Researcher: The surface this minibinder covers is mostly loops, bordered by a helix end and strands, on 5-formyltetrahydrofolate cyclo-ligase from Cyclobacteriaceae.

The target sequence is: MIPAKEYIREKYKKKRAVLSDQDKMDLDHKILARAIDWLKSGDFPKKAHLFLPIGKQKEVDTFPLLEWFWENGWDVYSSKISSKSLDMETIFLEPNTSFTTSTWGIPFPNHYQEVEVQEFSLIFLPLLAYDRSGYRIGFGKGYYDKFLAGIDFDPVKVGLSYFTPEPSLPYECHDIPLDFCITPEKIFTF

The starting binder is: GKSGRILTPEDRKEIEDFLEKYIEQLKRIYERLKNAESDYKYRRIAAKIGYVVAYIGAFLDEF

Co-folded model of the target and the binder:
Amino acid sequence: MIPAKEYIREKYKKKRAVLSDQDKMDLDHKILARAIDWLKSGDFPKKAHLFLPIGKQKEVDTFPLLEWFWENGWDVYSSKISSKSLDMETIFLEPNTSFTTSTWGIPFPNHYQEVEVQEFSLIFLPLLAYDRSGYRIGFGKGYYDKFLAGIDFDPVKVGLSYFTPEPSLPYECHDIPLDFCITPEKIFTF
Amino acid sequence: GKSGRILTPEDRKEIEDFLEKYIEQLKRIYERLKNAESDYKYRRIAAKIGYVVAYIGAFLDEF
Repeated sequence: MIPAKEYIREKYKKKRAVLSDQDKMDLDHKILARAIDWLKSGDFPKKAHLFLPIGKQKEVDTFPLLEWFWENGWDVYSSKISSKSLDMETIFLEPNTSFTTSTWGIPFPNHYQEVEVQEFSLIFLPLLAYDRSGYRIGFGKGYYDKFLAGIDFDPVKVGLSYFTPEPSLPYECHDIPLDFCITPEKIFTF
Repeated sequence: GKSGRILTPEDRKEIEDFLEKYIEQLKRIYERLKNAESDYKYRRIAAKIGYVVAYIGAFLDEF
């Protein structure tokens, strides 16, 4: 029997896989425009944690948002998996750094600093699916829930998705829900 | 936890290191809770304490 979370992961991987390159580009553009409008309407301290998109997994393209953050004076952090501890390590992305992309589509910043976690106001979380209560299902390793449990401040947690929320997803009591999810058509609040 | 297995010295060290880290983190979060400027912030910090406690329980269940 496939666990309920794994069934949902397979469903949403297939939904992403059938997106044409053009459809994905159009959806990415709509998400970006909505995210920028949302950021301009808010009064957030200018520190954000932003995932870098893995192209092979057809993640939402966050590079234009990264560029917007830099142009607007934000400090941007991201994560990498430590080869030593297998934990997420925080990196500061140096403004206007270039990226080298691996054969697996994993972007790697050419100029970055490993830093202790900074108190960022916003964190953008990768996900496959989410529900109307803000619970998300990602690729199954729990890195972000562990990371969020390991910080002592409370950033606004923002999902980016091509899709509308499920009515309800399986979750555990230690899973940390989103505050918002930005989609091409609207922003869901939880 | 659920395994009921005999704990090795390595298991015990892993548990102790984990707990020391998260107890100190909970103390810091509690200080933020006491200093919360609004009911909204207070409730968010209290919820975060709940998530950290649940995470500790999930970790211990692996042993």

Modeller: The structures and binding outcomes here are computed estimates, plausible but unmeasured. The binder has 63 residues, and every target residue we discuss is numbered above 100. Each edit is made on the best design so far, the template.

Researcher: In binder helix 1, Q25 hydrogen-bonds to the backbone of target A149 and I151. What does Q25I do to binding?

Modeller: Predicted binding weakens, so Q25 stays. No reliable pose emerges to explain why.

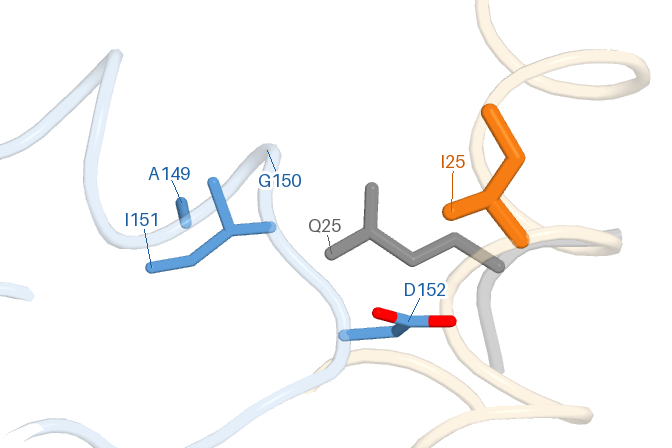
Q25I overlaid on the template's pose, with the old side chain gray, the new one orange and target A149 to D152 blue. The close-ups each come from a single predicted structure, whose polar contacts are dashed; only those that persist from model to model count as bonds in the text.

Researcher: A58, in helix 2, rests against target H174. How does A58K compare with the template?

Modeller: It has better predicted affinity and becomes the template. Lysine still meets H174, perhaps covering it better with its longer chain, although R32 loses its D152 salt bridge and Y55 leaves H174.

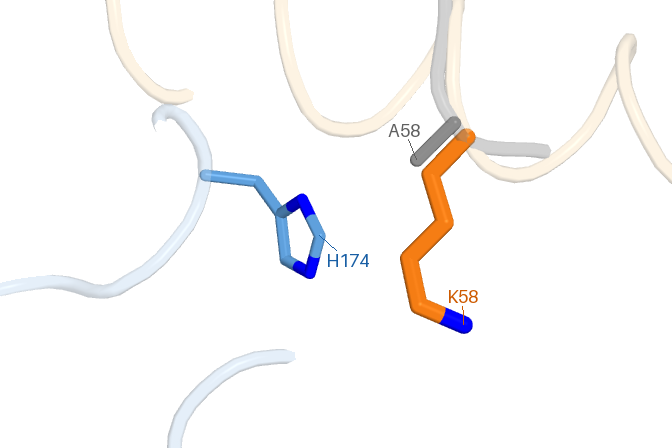
A58K beside target H174.

Researcher: I45, in helix 2, has no lasting target contact. Could I45Y give a tighter hold?

Modeller: Yes, the modelled hold tightens, and the edit is kept. Tyrosine reaches target F153 and D154, probably steadying that loop. R32 regains its D152 salt bridge, and K41 forms one with D154.

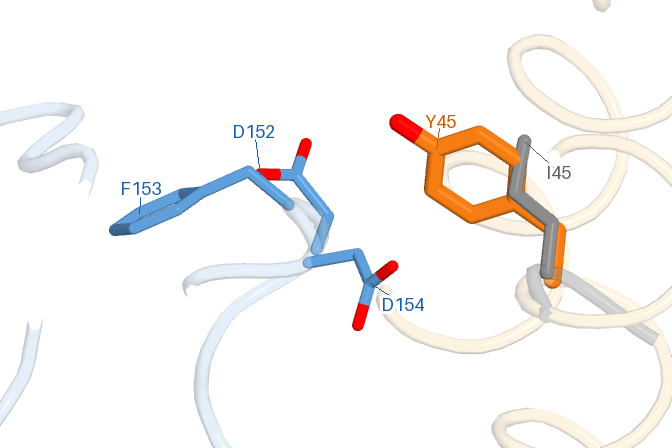
I45Y with target D152, F153 and D154.

Researcher: R32, in helix 1, forms salt bridges with target E119 and D152, bonds to the D152 backbone and touches F153. Is R32N a help, a hindrance or neither?

Modeller: A large predicted hindrance, so R32 stays. Asparagine keeps only the backbone bond, and being short and neutral, likely cannot satisfy the acids.

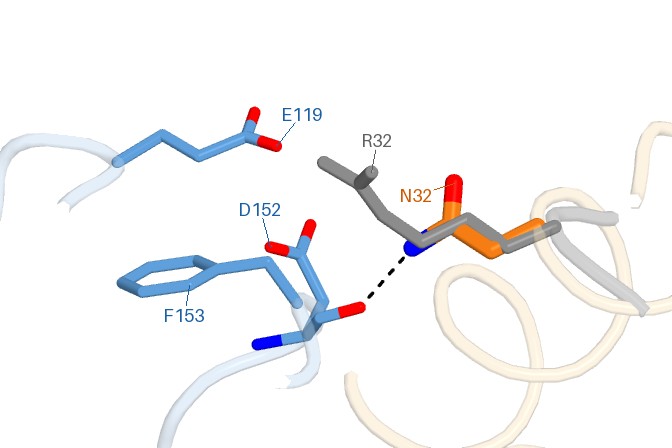
R32N with target E119, D152 and F153.

Researcher: K41, in helix 2, pairs with target D154. How would K41E change engagement?

Modeller: Computed engagement is about the same, and the template stands. Glutamate makes no stable contact, and Q25 loses its bond to A149. The K41 salt bridge appears dispensable.

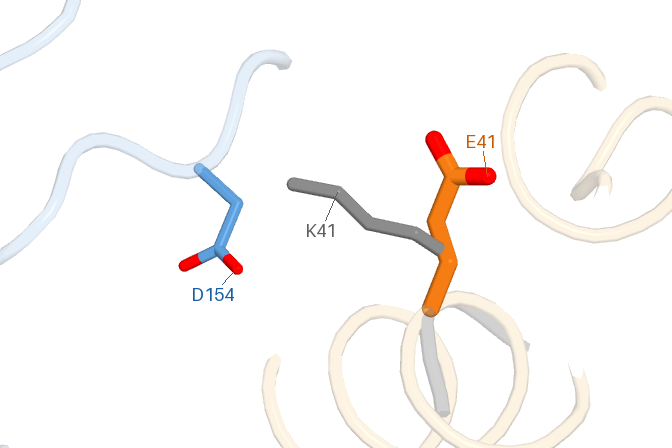
K41E near target D154.

Researcher: Q25 now bonds to the target backbone at A149, G150 and I151. What consequence does Q25K have?

Modeller: Essentially none for predicted binding, so it is not adopted. Lysine touches and bonds to G150 alone, while R28 loses its D152 salt bridge and Y45 leaves F153. Glutamine's wider bonding seems unnecessary in this template.

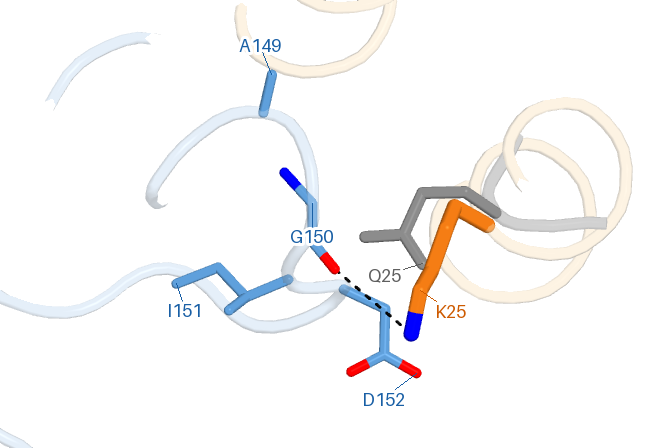
Q25K alongside target A149 to D152.

Researcher: With Q25 still making those backbone bonds, how does Q25I compare with the present template?

Modeller: It far outperforms it in predicted affinity and replaces it. Isoleucine lies against target G150, as binder Y22 now does, while Y45 leaves F153. Nonpolar packing over glycine may pay off only once K58 and Y45 support the interface, though their separate roles in this reversal are unknown.

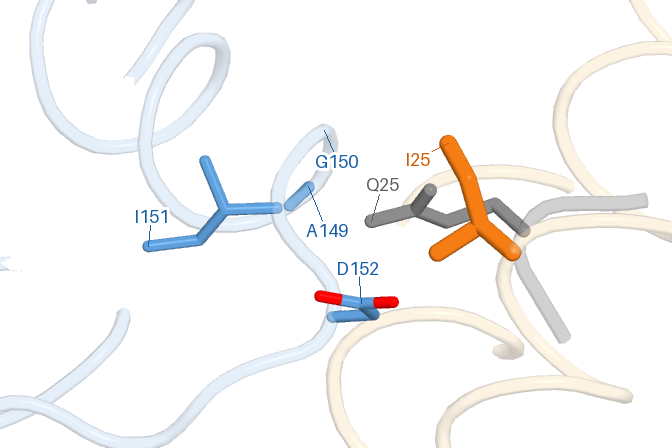
Q25I alongside target A149 to D152.

Researcher: K48, in helix 2, bonds to the backbone of target L148 and I151 and lies along I151 to F153. Could K48Q tighten the hold?

Modeller: No, the expected hold is similar, and K48 remains. Glutamine bonds to the I151 and F153 backbone, suggesting that hydrogen bonding matters more here than charge.

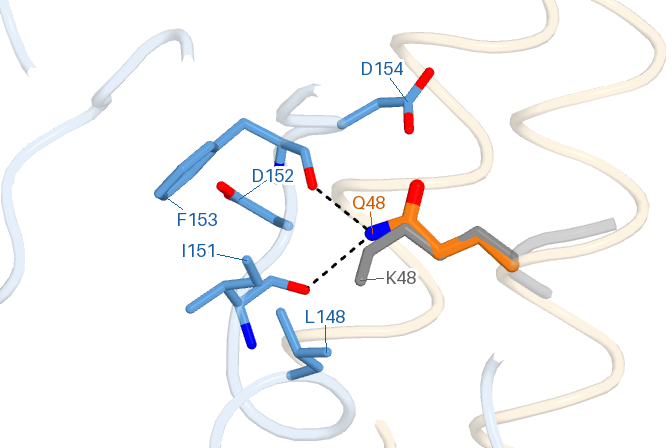
K48Q with target L148 and I151 to D154.

Researcher: R32 still bridges target E119 and D152. What is your verdict on R32V?

Modeller: A severe hindrance in the prediction, so it is dropped. The binder cannot be placed with confidence; presumably valine lacks the necessary reach and charge.

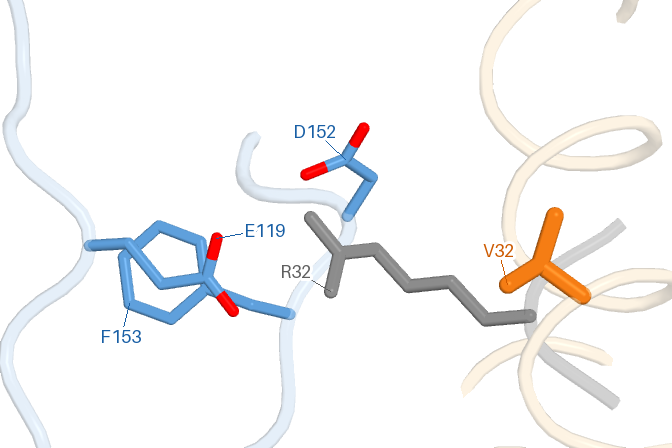
R32V overlaid on the template's pose near target E119, D152 and F153.

Researcher: R32 also leans on target D152 and F153. How would R32M alter engagement?

Modeller: It weakens modelled engagement, and R32 stays. Methionine only grazes those residues. I25 and R44 gain contacts, while K41 and K48 lose some. Length without charge appears insufficient.

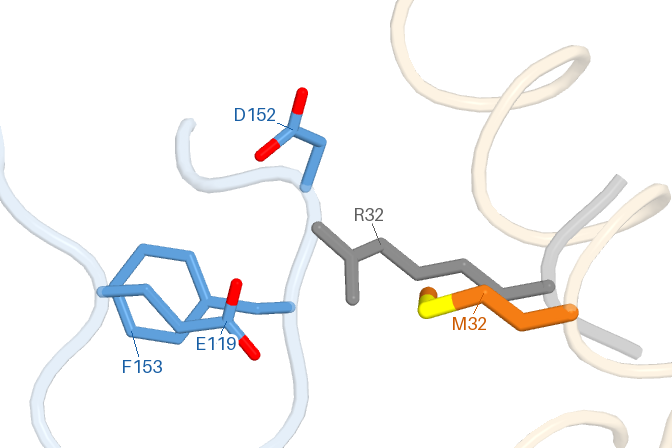
R32M with target E119, D152 and F153.

Researcher: Y55, in helix 2, sits against K146 and A149 on the target's helix. What follows from Y55E?

Modeller: Binding is predicted to weaken, so Y55 remains. Glutamate touches the same residues, so the contacts alone do not explain it. An aromatic ring may cover their nonpolar parts better.

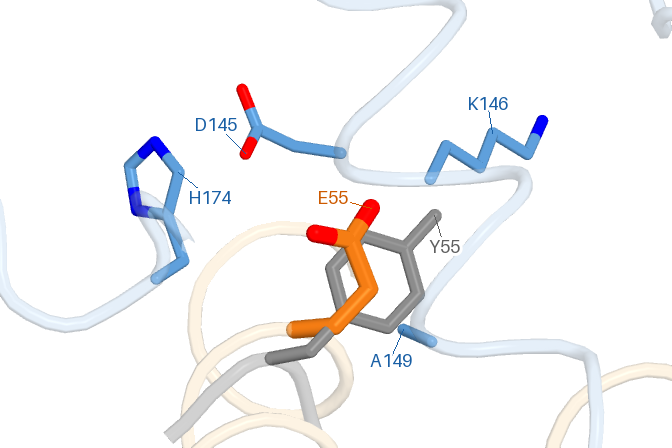
Y55E with target D145, K146, A149 and H174.

Researcher: R44, in helix 2, forms salt bridges with target D154 and D179, close to the positive K157. How does R44M measure up?

Modeller: Its predicted affinity falls far short, and the template stands. Methionine merely brushes both acids, and K41 and Y45 lose D154. Arginine's charge pairing probably anchors this region.

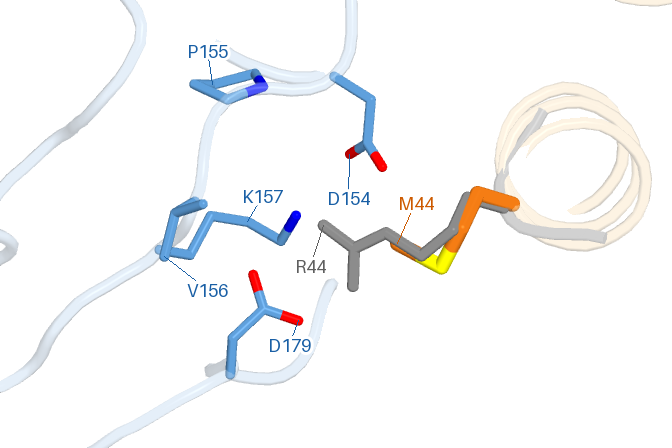
R44M with target D154 to K157 and D179.

Researcher: Could R44L, replacing that same partner of D154 and D179, hold more tightly?

Modeller: No, the computed hold is much looser, so R44 stays. Leucine scarcely reaches D154, which K41 and Y45 again lose. Nonpolar side chains seem poorly suited to these acids.

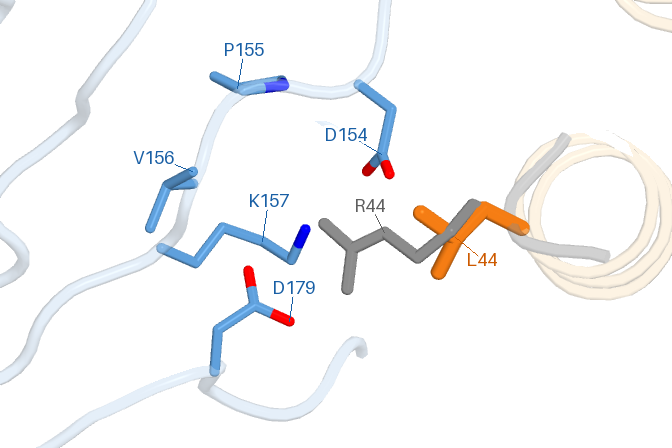
R44L with target D154 to K157 and D179.

Researcher: K58 lies against target H174. Does K58Y help or hinder?

Modeller: Neither, really, by prediction, and K58 remains. Tyrosine also meets H174, and Y55 regains contact with it. A ring apparently serves as well as a long chain.

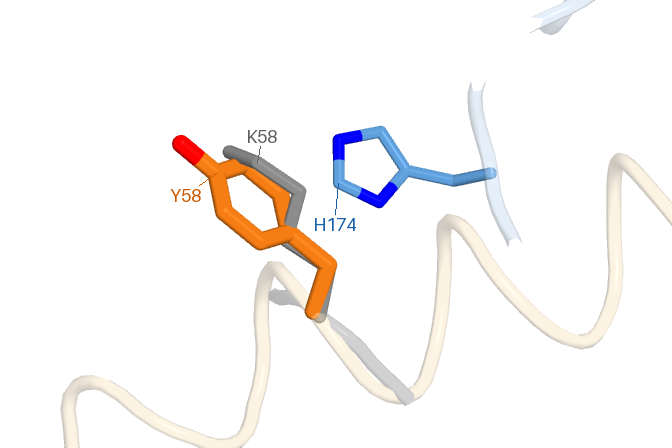
K58Y beside target H174.

Researcher: E31, in helix 1, makes no consistent target contact. How would E31K affect engagement?

Modeller: Predicted engagement hardly changes, so E31 stays. Lysine finds no partner either, and Y22 loses G150. Positive charge seems to need an acid within reach to be useful.

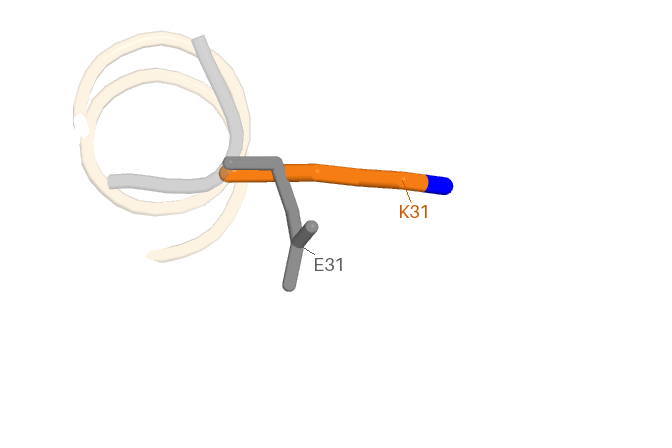
E31K, with no target residue near enough to draw.

Researcher: Back at K58, the neighbour of target H174, what does K58T do to binding?

Modeller: Modelled binding becomes much weaker, and the edit is dropped. There is no dependable pose, but threonine may be too short to cover H174, and its branching near the backbone suits helices poorly.

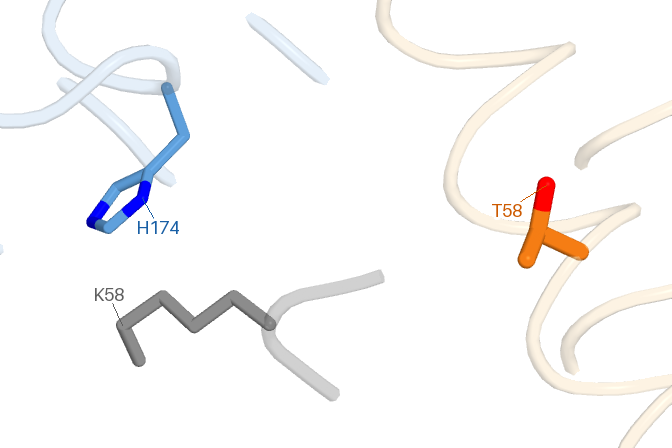
K58T overlaid on the template's pose beside target H174.

Researcher: R28, in helix 1, now simply rests on target D152. How does the R28Y design compare?

Modeller: It falls short in predicted affinity, so R28 stays. Tyrosine still touches D152. K41 loses its salt bridge, but that seemed dispensable earlier, so removing positive charge near D152 is a likelier cause.

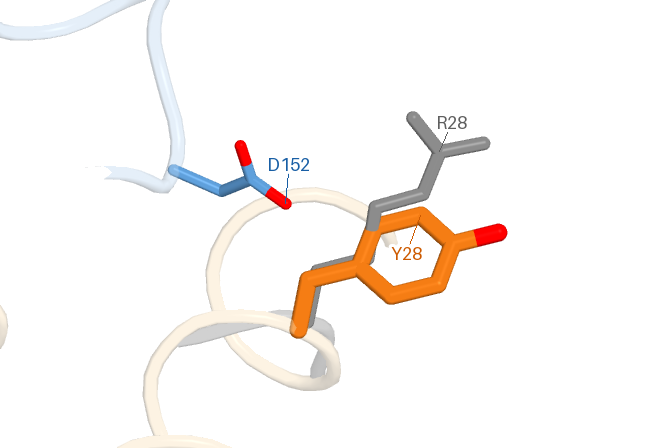
R28Y beside target D152.

Researcher: Which design is best overall?

Modeller: The one carrying Q25I, I45Y and A58K, which has a confidently modelled interface and is predicted to bind far better than the start.

Its sequence is: GKSGRILTPEDRKEIEDFLEKYIEILKRIYERLKNAESDYKYRRYAAKIGYVVAYIGKFLDEF

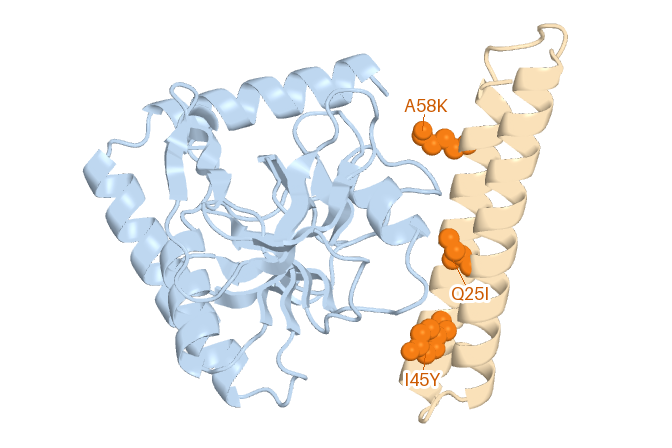
The final complex, with the target pale blue, the binder pale orange and the side chains that differ from the start as orange spheres.

Researcher: What does this target want from a binder?

Modeller: The predictions chiefly favor arginines facing its acids: binder R32 at target E119 and D152, and R44 at D154 and D179, with R28 in support near D152. Position 48 accepts lysine or glutamine, both able to bond to the target backbone.

Around that polar core, they favor tyrosine at 45 against the D154 loop, tyrosine at 55 over K146 and A149, and a long or aromatic side chain at 58 against H174. Isoleucine at 25 suits G150 with Y45 and K58 present, but is disfavored in the starting design.

They argue against neutral replacements for those arginines, glutamate at 55 and threonine at 58. Reversing the charge at 31 or 41 changes little, so where a charge sits appears to matter more than the binder's net charge.